The target is adenosylcobinamide amidohydrolase from Thermoproteus, possibly a single domain of it.

Target sequence: MTLFVLDLGRDLSALGNVVLGGFGRVRYVVFKQVDRYVEDFELYARALLEGLGITNRAAIFFTAVDISSMRHVEGRLVELYATVGLANPACIGDRPTGGAHTVNILVVSKTALSSRGLLDLYRTAAEAKAATLTARGLCGGKPSLGTVSDAVLVAAPPGDAHYAGAATEVGAEASFLIYEILNK

Starting nanobody, numbered sequentially rather than by an antibody scheme: EVQLVESGGGLVQPGGSLRLSCAASGRTISDHYNGWYRQAPGKGRELVAGIFRSEDGAGYADSVKGRFTISRDNAKNTLYLQMNSLRPEDTAVYYCAFATGRRIVLFGDPGLYWGQGTLVTVSS

The predicted pose of the binder on its target:
Amino acid sequence: MTLFVLDLGRDLSALGNVVLGGFGRVRYVVFKQVDRYVEDFELYARALLEGLGITNRAAIFFTAVDISSMRHVEGRLVELYATVGLANPACIGDRPTGGAHTVNILVVSKTALSSRGLLDLYRTAAEAKAATLTARGLCGGKPSLGTVSDAVLVAAPPGDAHYAGAATEVGAEASFLIYEILNK
Amino acid sequence: EVQLVESGGGLVQPGGSLRLSCAASGRTISDHYNGWYRQAPGKGRELVAGIFRSEDGAGYADSVKGRFTISRDNAKNTLYLQMNSLRPEDTAVYYCAFATGRRIVLFGDPGLYWGQGTLVTVSS
């Protein structure tokens, strides 16, 4: 039973496909290791965050991966946290069933972004994940989306920058650091 | 450097109350995570109550909800645990804990500063 809480230091705008806290302002990001079946992850997440007193200010990832194996990379513009489990690949053209092993990626941008910029950073992160795992041969000769239950959360200070793709400094760094963190 | 000194433990009968204090120095408690943990004989440390920065809420273990209240006095840089309706199973050494970084591991211990503990015994 391991619960990791990252204090972002301030409220940031967040966007992601996590169970809870993926749309809005977030101060804390939680990674919760689960080692048994959970029937309703959203209900479980609410109870957990309410027990910590941070429900309205937190986002949460669930992982079957040992939290002690969490990967971290600090860049000039971007900080990454990831838990990486690759046993259940999601290959284009297949219909995978659910699995316990997932790729979860938190991208914290130091660059302030508008809502459009944050969405663009999410897109860039997801593309980098899929490209990297494809290049690693996760699905042999097929393109990979990652694993069957991946989640990505991006967070940034609010601001006016509308773009975070490969042509921007923040997007170029985020995509490169995702490549690095997934090839460890 | 952070120093934490717990006090207020003692022997109390079931149904009684105690107030634990944790005096902190070296850091401002309201800027960080603070928590109370306890360790019964032969068991590991467990979270009792935690409080994140001064505008954040407080969280409690299920076994103590409604009976215990965590609070802070920022002027005195002191963390409190008010313990009411005490039961024999609350008998433990109580520790305050303080995280100084952004990475907080609530179950598994790394990254927290600890006091020396104060013993609470609940016995008929």

Every structure and outcome here is computed, with no affinity measurement behind it.

The first candidate makes three substitutions in the binder's CDR3: R103D, V105N and F107G. In the starting design, R103 lies against target F4 and H72 and hydrogen-bonds to the latter, V105 touches F4, and F107 touches L3. The candidate scores below the start, which remains the incumbent, or best design so far. The model cannot place it reliably. Reversing a charge while removing two hydrophobic side chains plausibly weakens the loop's hold, but the effects cannot be separated.

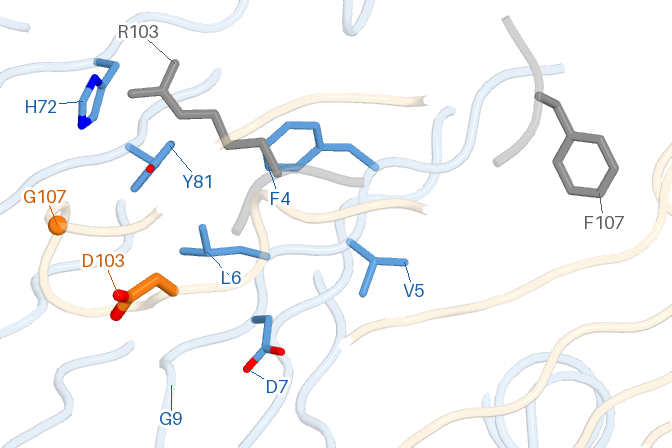
R103D and F107G overlaid on the earlier pose near target F4, H72 and Y81, with old side chains gray, new ones orange and target residues blue. Throughout, dashed lines are the polar contacts of just the one model drawn; the discussion ignores those that don't recur across predictions.

L106S changes a CDR3 leucine that forms a backbone hydrogen bond with target L3 and rests its side chain against L3, V5 and L52. By the model, this candidate is less likely to bind, and its position on the target is uncertain. Serine offers the same backbone groups, so the likely loss is the leucine's coverage of that hydrophobic patch.

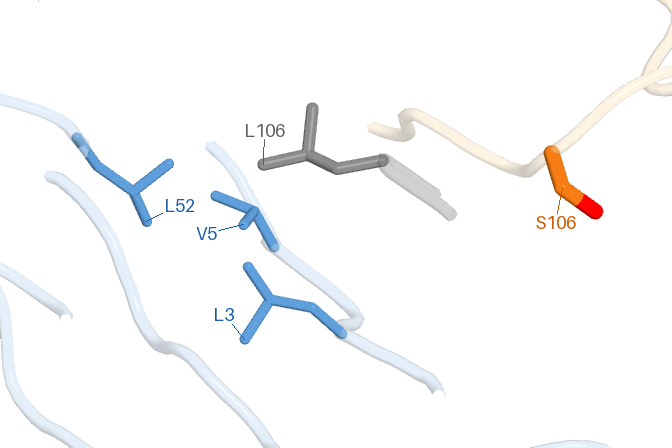
L106S overlaid on the earlier pose, with target L3, V5 and L52.

Next come R53D in CDR2 and I104F and V105I in CDR3. Binder R53 presses against target R27, bringing two positive charges together. I104 contacts target V5 and hydrogen-bonds to it backbone to backbone, while V105 touches F4. Together the substitutions are predicted to stabilize the complex, and all three pass into the new incumbent.

Binder D53 now forms salt bridges with target R27 and R57. F104 keeps both interactions with V5, I105 only grazes L3, F4 and I67, and binder R103 no longer packs closely with H72. Turning repulsion into attraction is an appealing explanation, although this candidate does not isolate it.

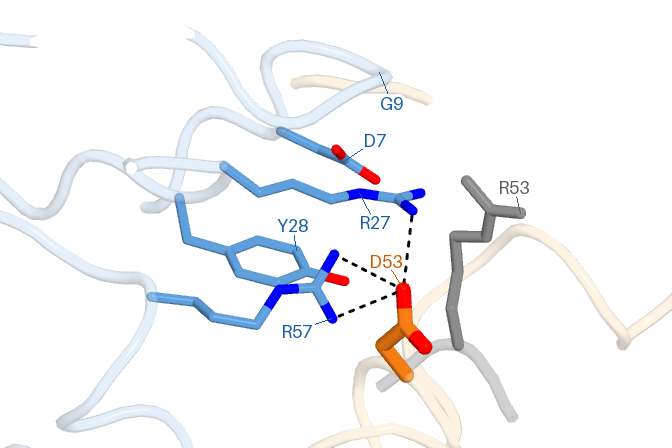
R53D with target R27, Y28 and R57.

F52H alters the neighboring CDR2 residue, whose phenyl ring nestles against target Y28, L52 and I54. The candidate scores far below the incumbent and has no dependable placement. Histidine is aromatic too, but its ring is smaller and more polar, probably a poor match for these largely nonpolar neighbors.

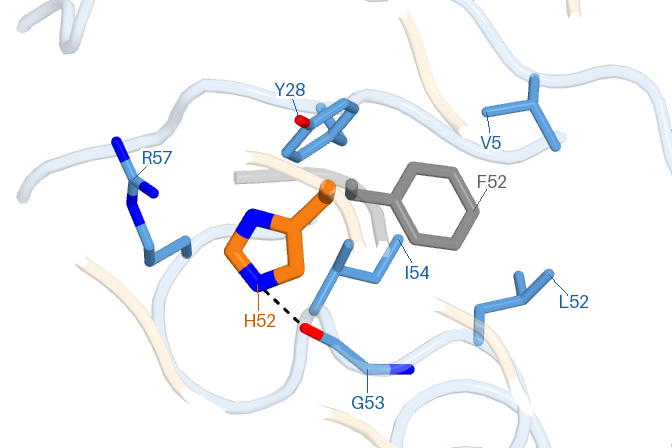
F52H with target Y28, L52 and I54.

With F104S, the binder exchanges the ring that lies on target V5, at a position also joined to V5 through the backbone. The model finds binding much less likely and leaves the arrangement unresolved. Isoleucine and phenylalanine both cover the valine, which suggests that the backbone pairing needs a sizable side chain alongside it.

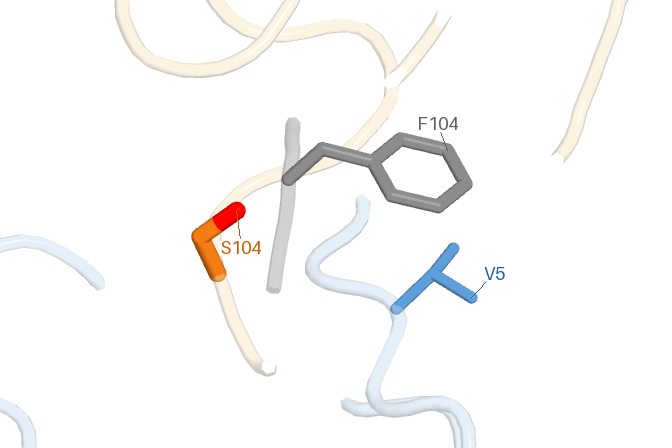
F104S overlaid on the earlier pose, with target V5.

D53Y replaces the binder aspartate that pairs with target R27 and R57. This substitution is predicted to destabilize the complex. Tyrosine leans on R27 but forms neither salt bridge. Elsewhere, binder I105 gains contact with target I67, and binder R102 loses a hydrogen bond to the backbone of D7. As a single substitution, it supports the inference that negative charge is useful here.

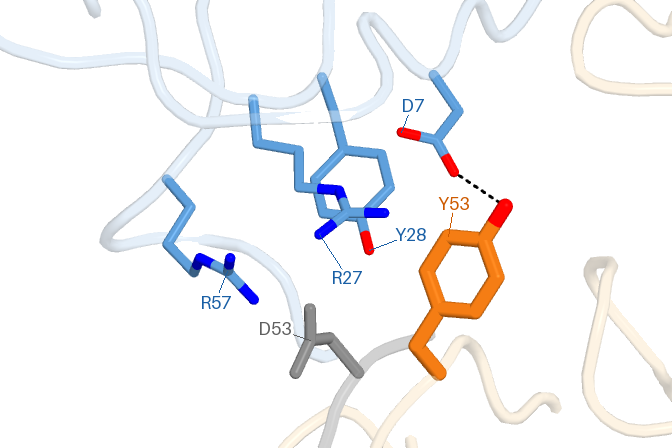
D53Y with target R27, Y28 and R57.

F52I puts a branched aliphatic side chain in place of the binder ring that meets target Y28, L52 and I54. Its score falls well below the incumbent's, and no trustworthy binding geometry emerges. Hydrophobicity alone therefore seems insufficient, and the site probably needs the reach and flat face of a large ring.

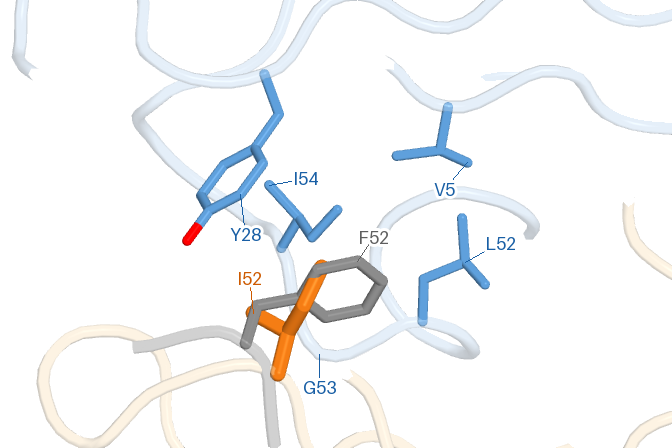
F52I with target V5, Y28, L52 and I54.

Another candidate combines F52T, R102H and F107N. Binder F52 sits against target Y28, L52 and I54, and F107 now touches M1. In CDR3, R102 contacts target L6, hydrogen-bonds to the backbone of D7 and forms a salt bridge with E79. The combination is far less likely to bind, by the model, which cannot settle on a placement. Losing the ring at 52 could be enough to explain this, so little is learned about the other two positions.

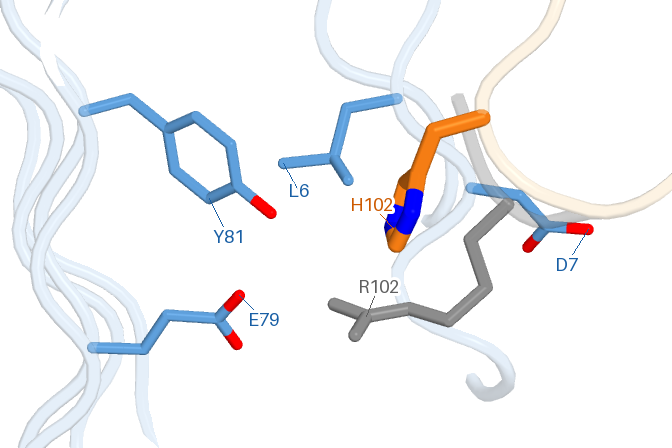
R102H overlaid on the earlier pose, with target L6, D7 and E79.

R103L, F104Y and F107I all fall in CDR3. In the incumbent, R103 lies against target F4 and Y81, hydrogen-bonds to H72 and Y81, and forms a salt bridge with E79. F104 pairs with target V5, and F107 touches M1. The candidate scores about level with the incumbent, which stays.

Binder L103 contacts target F4 and L6 but gives up the arginine's polar bonds, while Y104 behaves like the phenylalanine. I107 rests on L3 and forms a backbone hydrogen bond with it, and binder L106 gains contact with V5. These gains may offset the losses at 103.

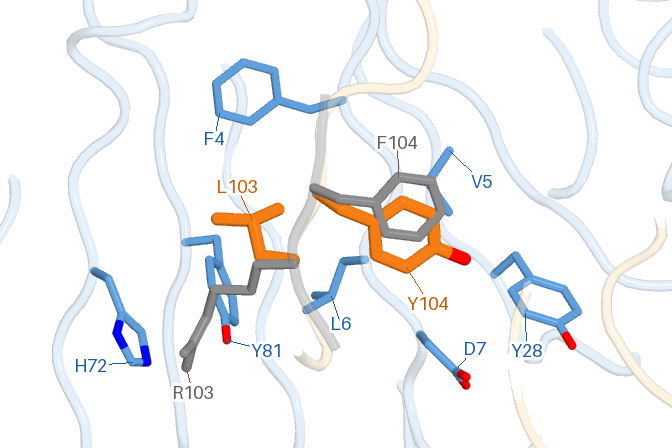
R103L and F104Y with target F4, V5, L6, H72 and Y81.

G57S adds a small side chain to a CDR2 glycine that just brushes target G53. The model rates this candidate more likely to bind, and it becomes the incumbent. The serine itself only skims target G53 and I54, but binder D53 gains close contact with R27 and a hydrogen bond to Y28. The benefit may be indirect, since replacing a flexible glycine can steady a loop and position its neighbors.

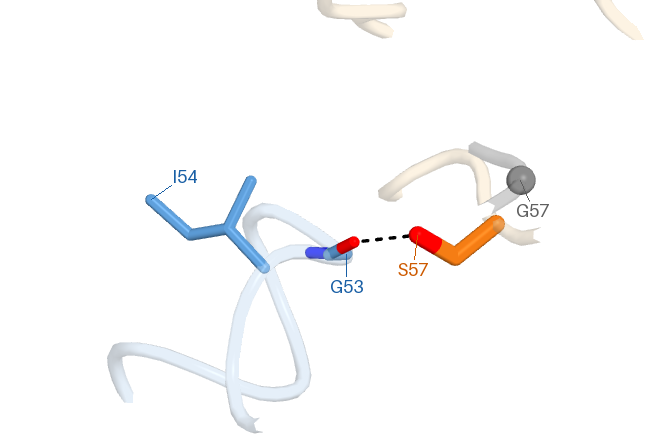
G57S with target G53 and I54.

D53R, S57N and R103H are then tried together. Binder D53 holds target R27, R57 and Y28, S57 lightly touches G53 and I54, and R103 engages F4, H72, E79 and Y81. The result scores below the incumbent. Binder R53 merely grazes target Y28, N57 grazes G53, and H103 contacts F4 and L6, while F52 picks up V5. The salt bridges from both 53 and 103 are gone, a plausible cause, though no single substitution can be blamed.

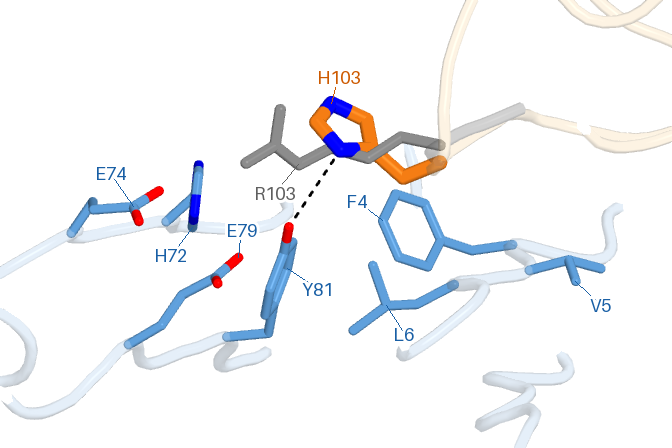
R103H with target F4, L6, H72, E79 and Y81.

F52V shortens the binder side chain that spans target Y28, L52 and I54. A large destabilization is predicted, and the complex cannot be modelled with confidence. Like isoleucine, valine probably leaves too much of this surface uncovered.

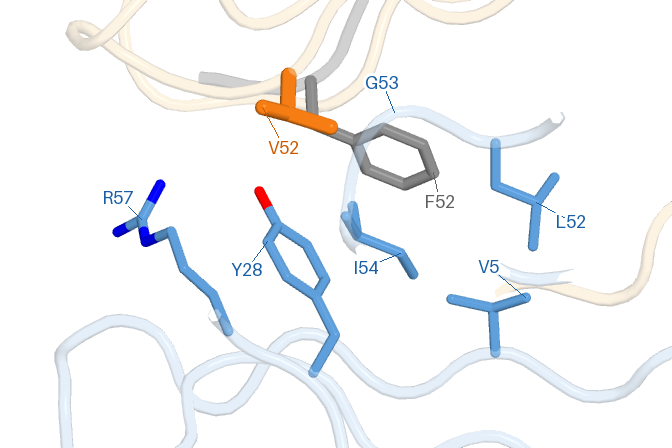
F52V with target Y28, L52 and I54.

F52Y, S57Y and G59N make up a candidate confined to CDR2. Binder F52 has its usual partners, target Y28, L52 and I54. S57 skims target G53 and I54, and G59 skims G51, L52 and G53. Binding is much less likely, by the model, and the placement is unreliable. A hydroxyl on the ring at 52 may be unwelcome, or the larger residues at 57 and 59 may crowd the target. This candidate cannot distinguish between them.

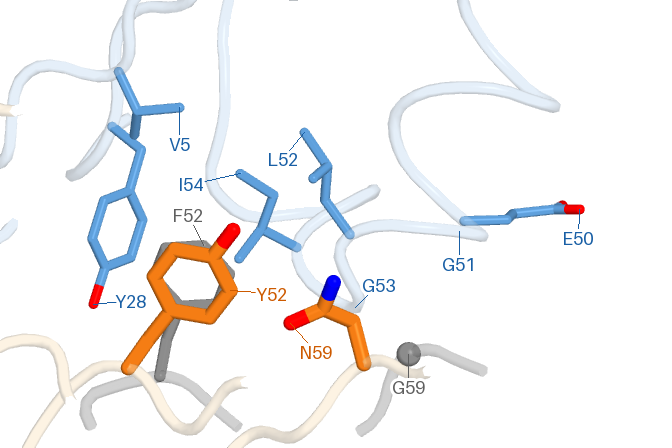
F52Y and G59N with target Y28, G51, L52, G53 and I54.

F52W swaps the phenyl ring lying against target Y28, L52 and I54 for an indole. It scores above the incumbent and takes its place. Binder W52 contacts target V5, Y28 and I54 and hydrogen-bonds to the backbone of L52. Tryptophan apparently suits the site by combining a broad nonpolar face with a ring NH that can donate to a backbone carbonyl. Histidine has such a donor too, but lacks the surface.

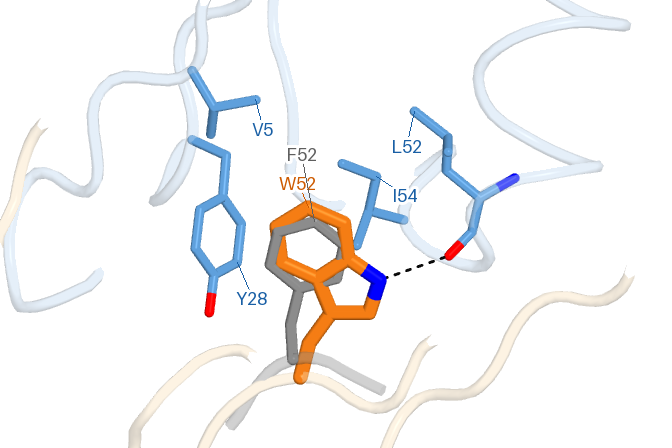
F52W with target V5, Y28, L52 and I54.

L106V trims the binder leucine, which at this stage touches target L3 and L52 and shares a backbone hydrogen bond with L3. The substitution is predicted to destabilize the complex. Valine keeps both interactions with L3 but no longer reaches L52.

Other contacts shift as well. Binder Y33 and L47 now meet target L52, and L47 also meets G51. Meanwhile, binder D53 loses its salt bridge to target R57, framework Y60 its backbone bond to G51, and R102 its contact with L6. Leucine's length seems to help seat the whole interface.

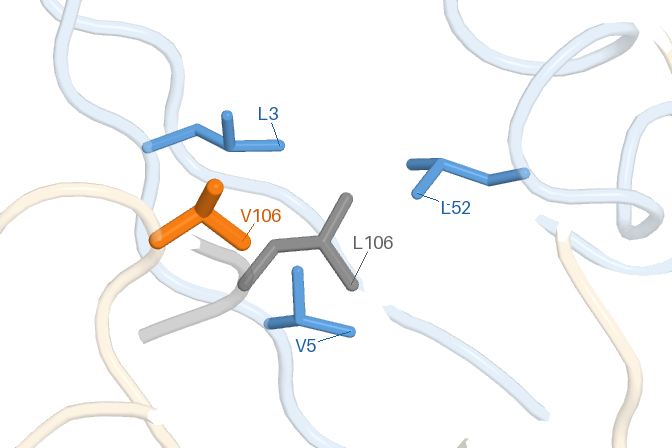
L106V with target L3, V5 and L52.

R103Y stands alone in the next candidate, replacing the binder arginine that touches target F4 and Y81 and makes polar bonds to H72, E79 and Y81. It scores below the incumbent. Tyrosine contacts target F4 and L6, as leucine and histidine did, without those bonds. Nonpolar contact here apparently does not repay their loss, which fits the idea that other changes compensated in the level-scoring R103L candidate.

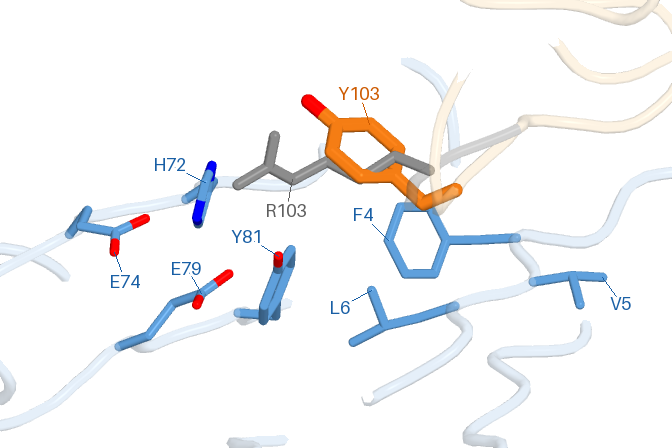
R103Y with target F4, L6, H72, E79 and Y81.

D31Y moves to CDR1, where the binder aspartate makes only glancing contact with target R27. By the model, this candidate is less likely to bind. Tyrosine is similarly peripheral, brushing target D7 and R27. The contacts do not explain the drop, although removing a negative charge near an arginine could contribute.

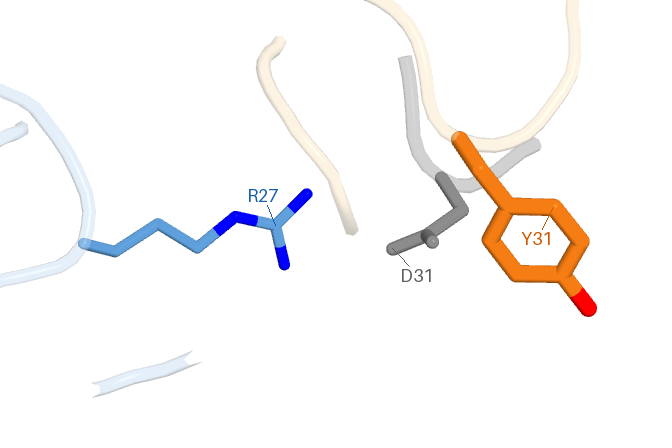
D31Y with target R27.

L106E introduces a charge where the binder leucine covers target L3 and L52 and pairs with the backbone of L3. The complex is predicted to be strongly destabilized. Glutamate loses these interactions and touches target F4 instead. Binder F104 gains contacts with target F4, L6 and M70, while R102 loses L6 and its backbone pairing with D7, and R103 loses F4. The loop appears to slip along the target, probably because burying a carboxylate among leucines is costly.

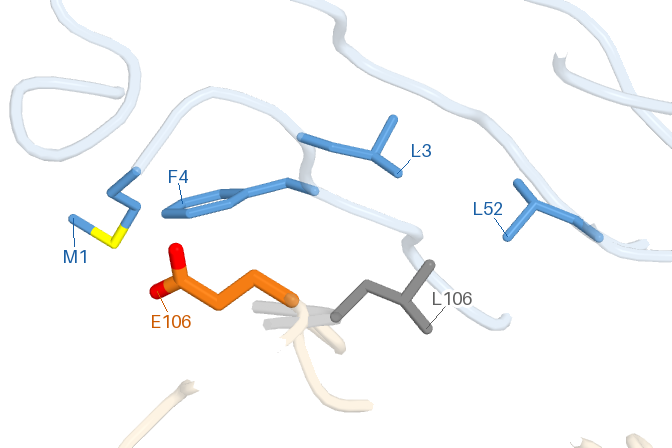
L106E with target M1, L3, F4 and L52.

The best design overall carries F52W, R53D, G57S, I104F and V105I. It scores far above the starting nanobody, and its interface is predicted with confidence.

Final sequence: EVQLVESGGGLVQPGGSLRLSCAASGRTISDHYNGWYRQAPGKGRELVAGIWDSEDSAGYADSVKGRFTISRDNAKNTLYLQMNSLRPEDTAVYYCAFATGRRFILFGDPGLYWGQGTLVTVSS

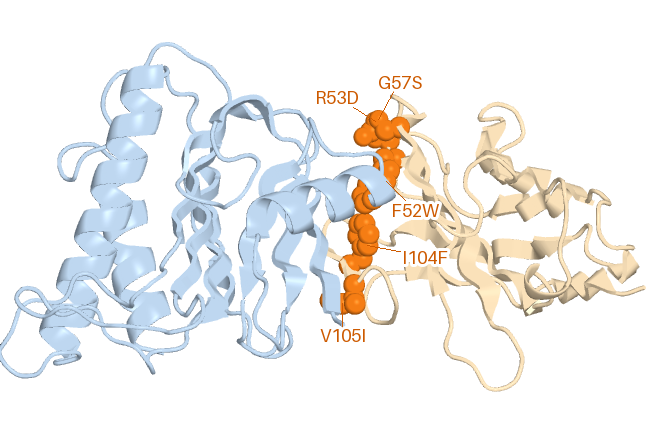
The whole final complex, with the target pale blue, the binder pale orange and side chains that differ from the start as orange spheres.

The predictions favor a binder whose CDR3 runs along the target's N-terminal strand, with backbone hydrogen bonds from positions 102, 104 and 106 to target D7, V5 and L3. They favor a bulky, largely hydrophobic side chain at 104 over V5, and leucine at 106 reaching L3 and L52. Arginine at 103 is preferred for its bonds to target H72, E79 and Y81. Binder R102 also pairs with E79 and I105 rests on F4, though neither position was tested alone.

In CDR2, the predictions favor a large aromatic at 52, tryptophan above all, against target V5, Y28 and I54. They also favor aspartate at 53, facing target R27 and R57, and serine over glycine at 57, while framework Y60 adds a backbone bond to target G51. They argue against small or aliphatic residues or histidine at 52, serine at 104, a shorter, polar or acidic side chain at 106, and giving up the charge at binder positions 31, 53 or 103 without compensation.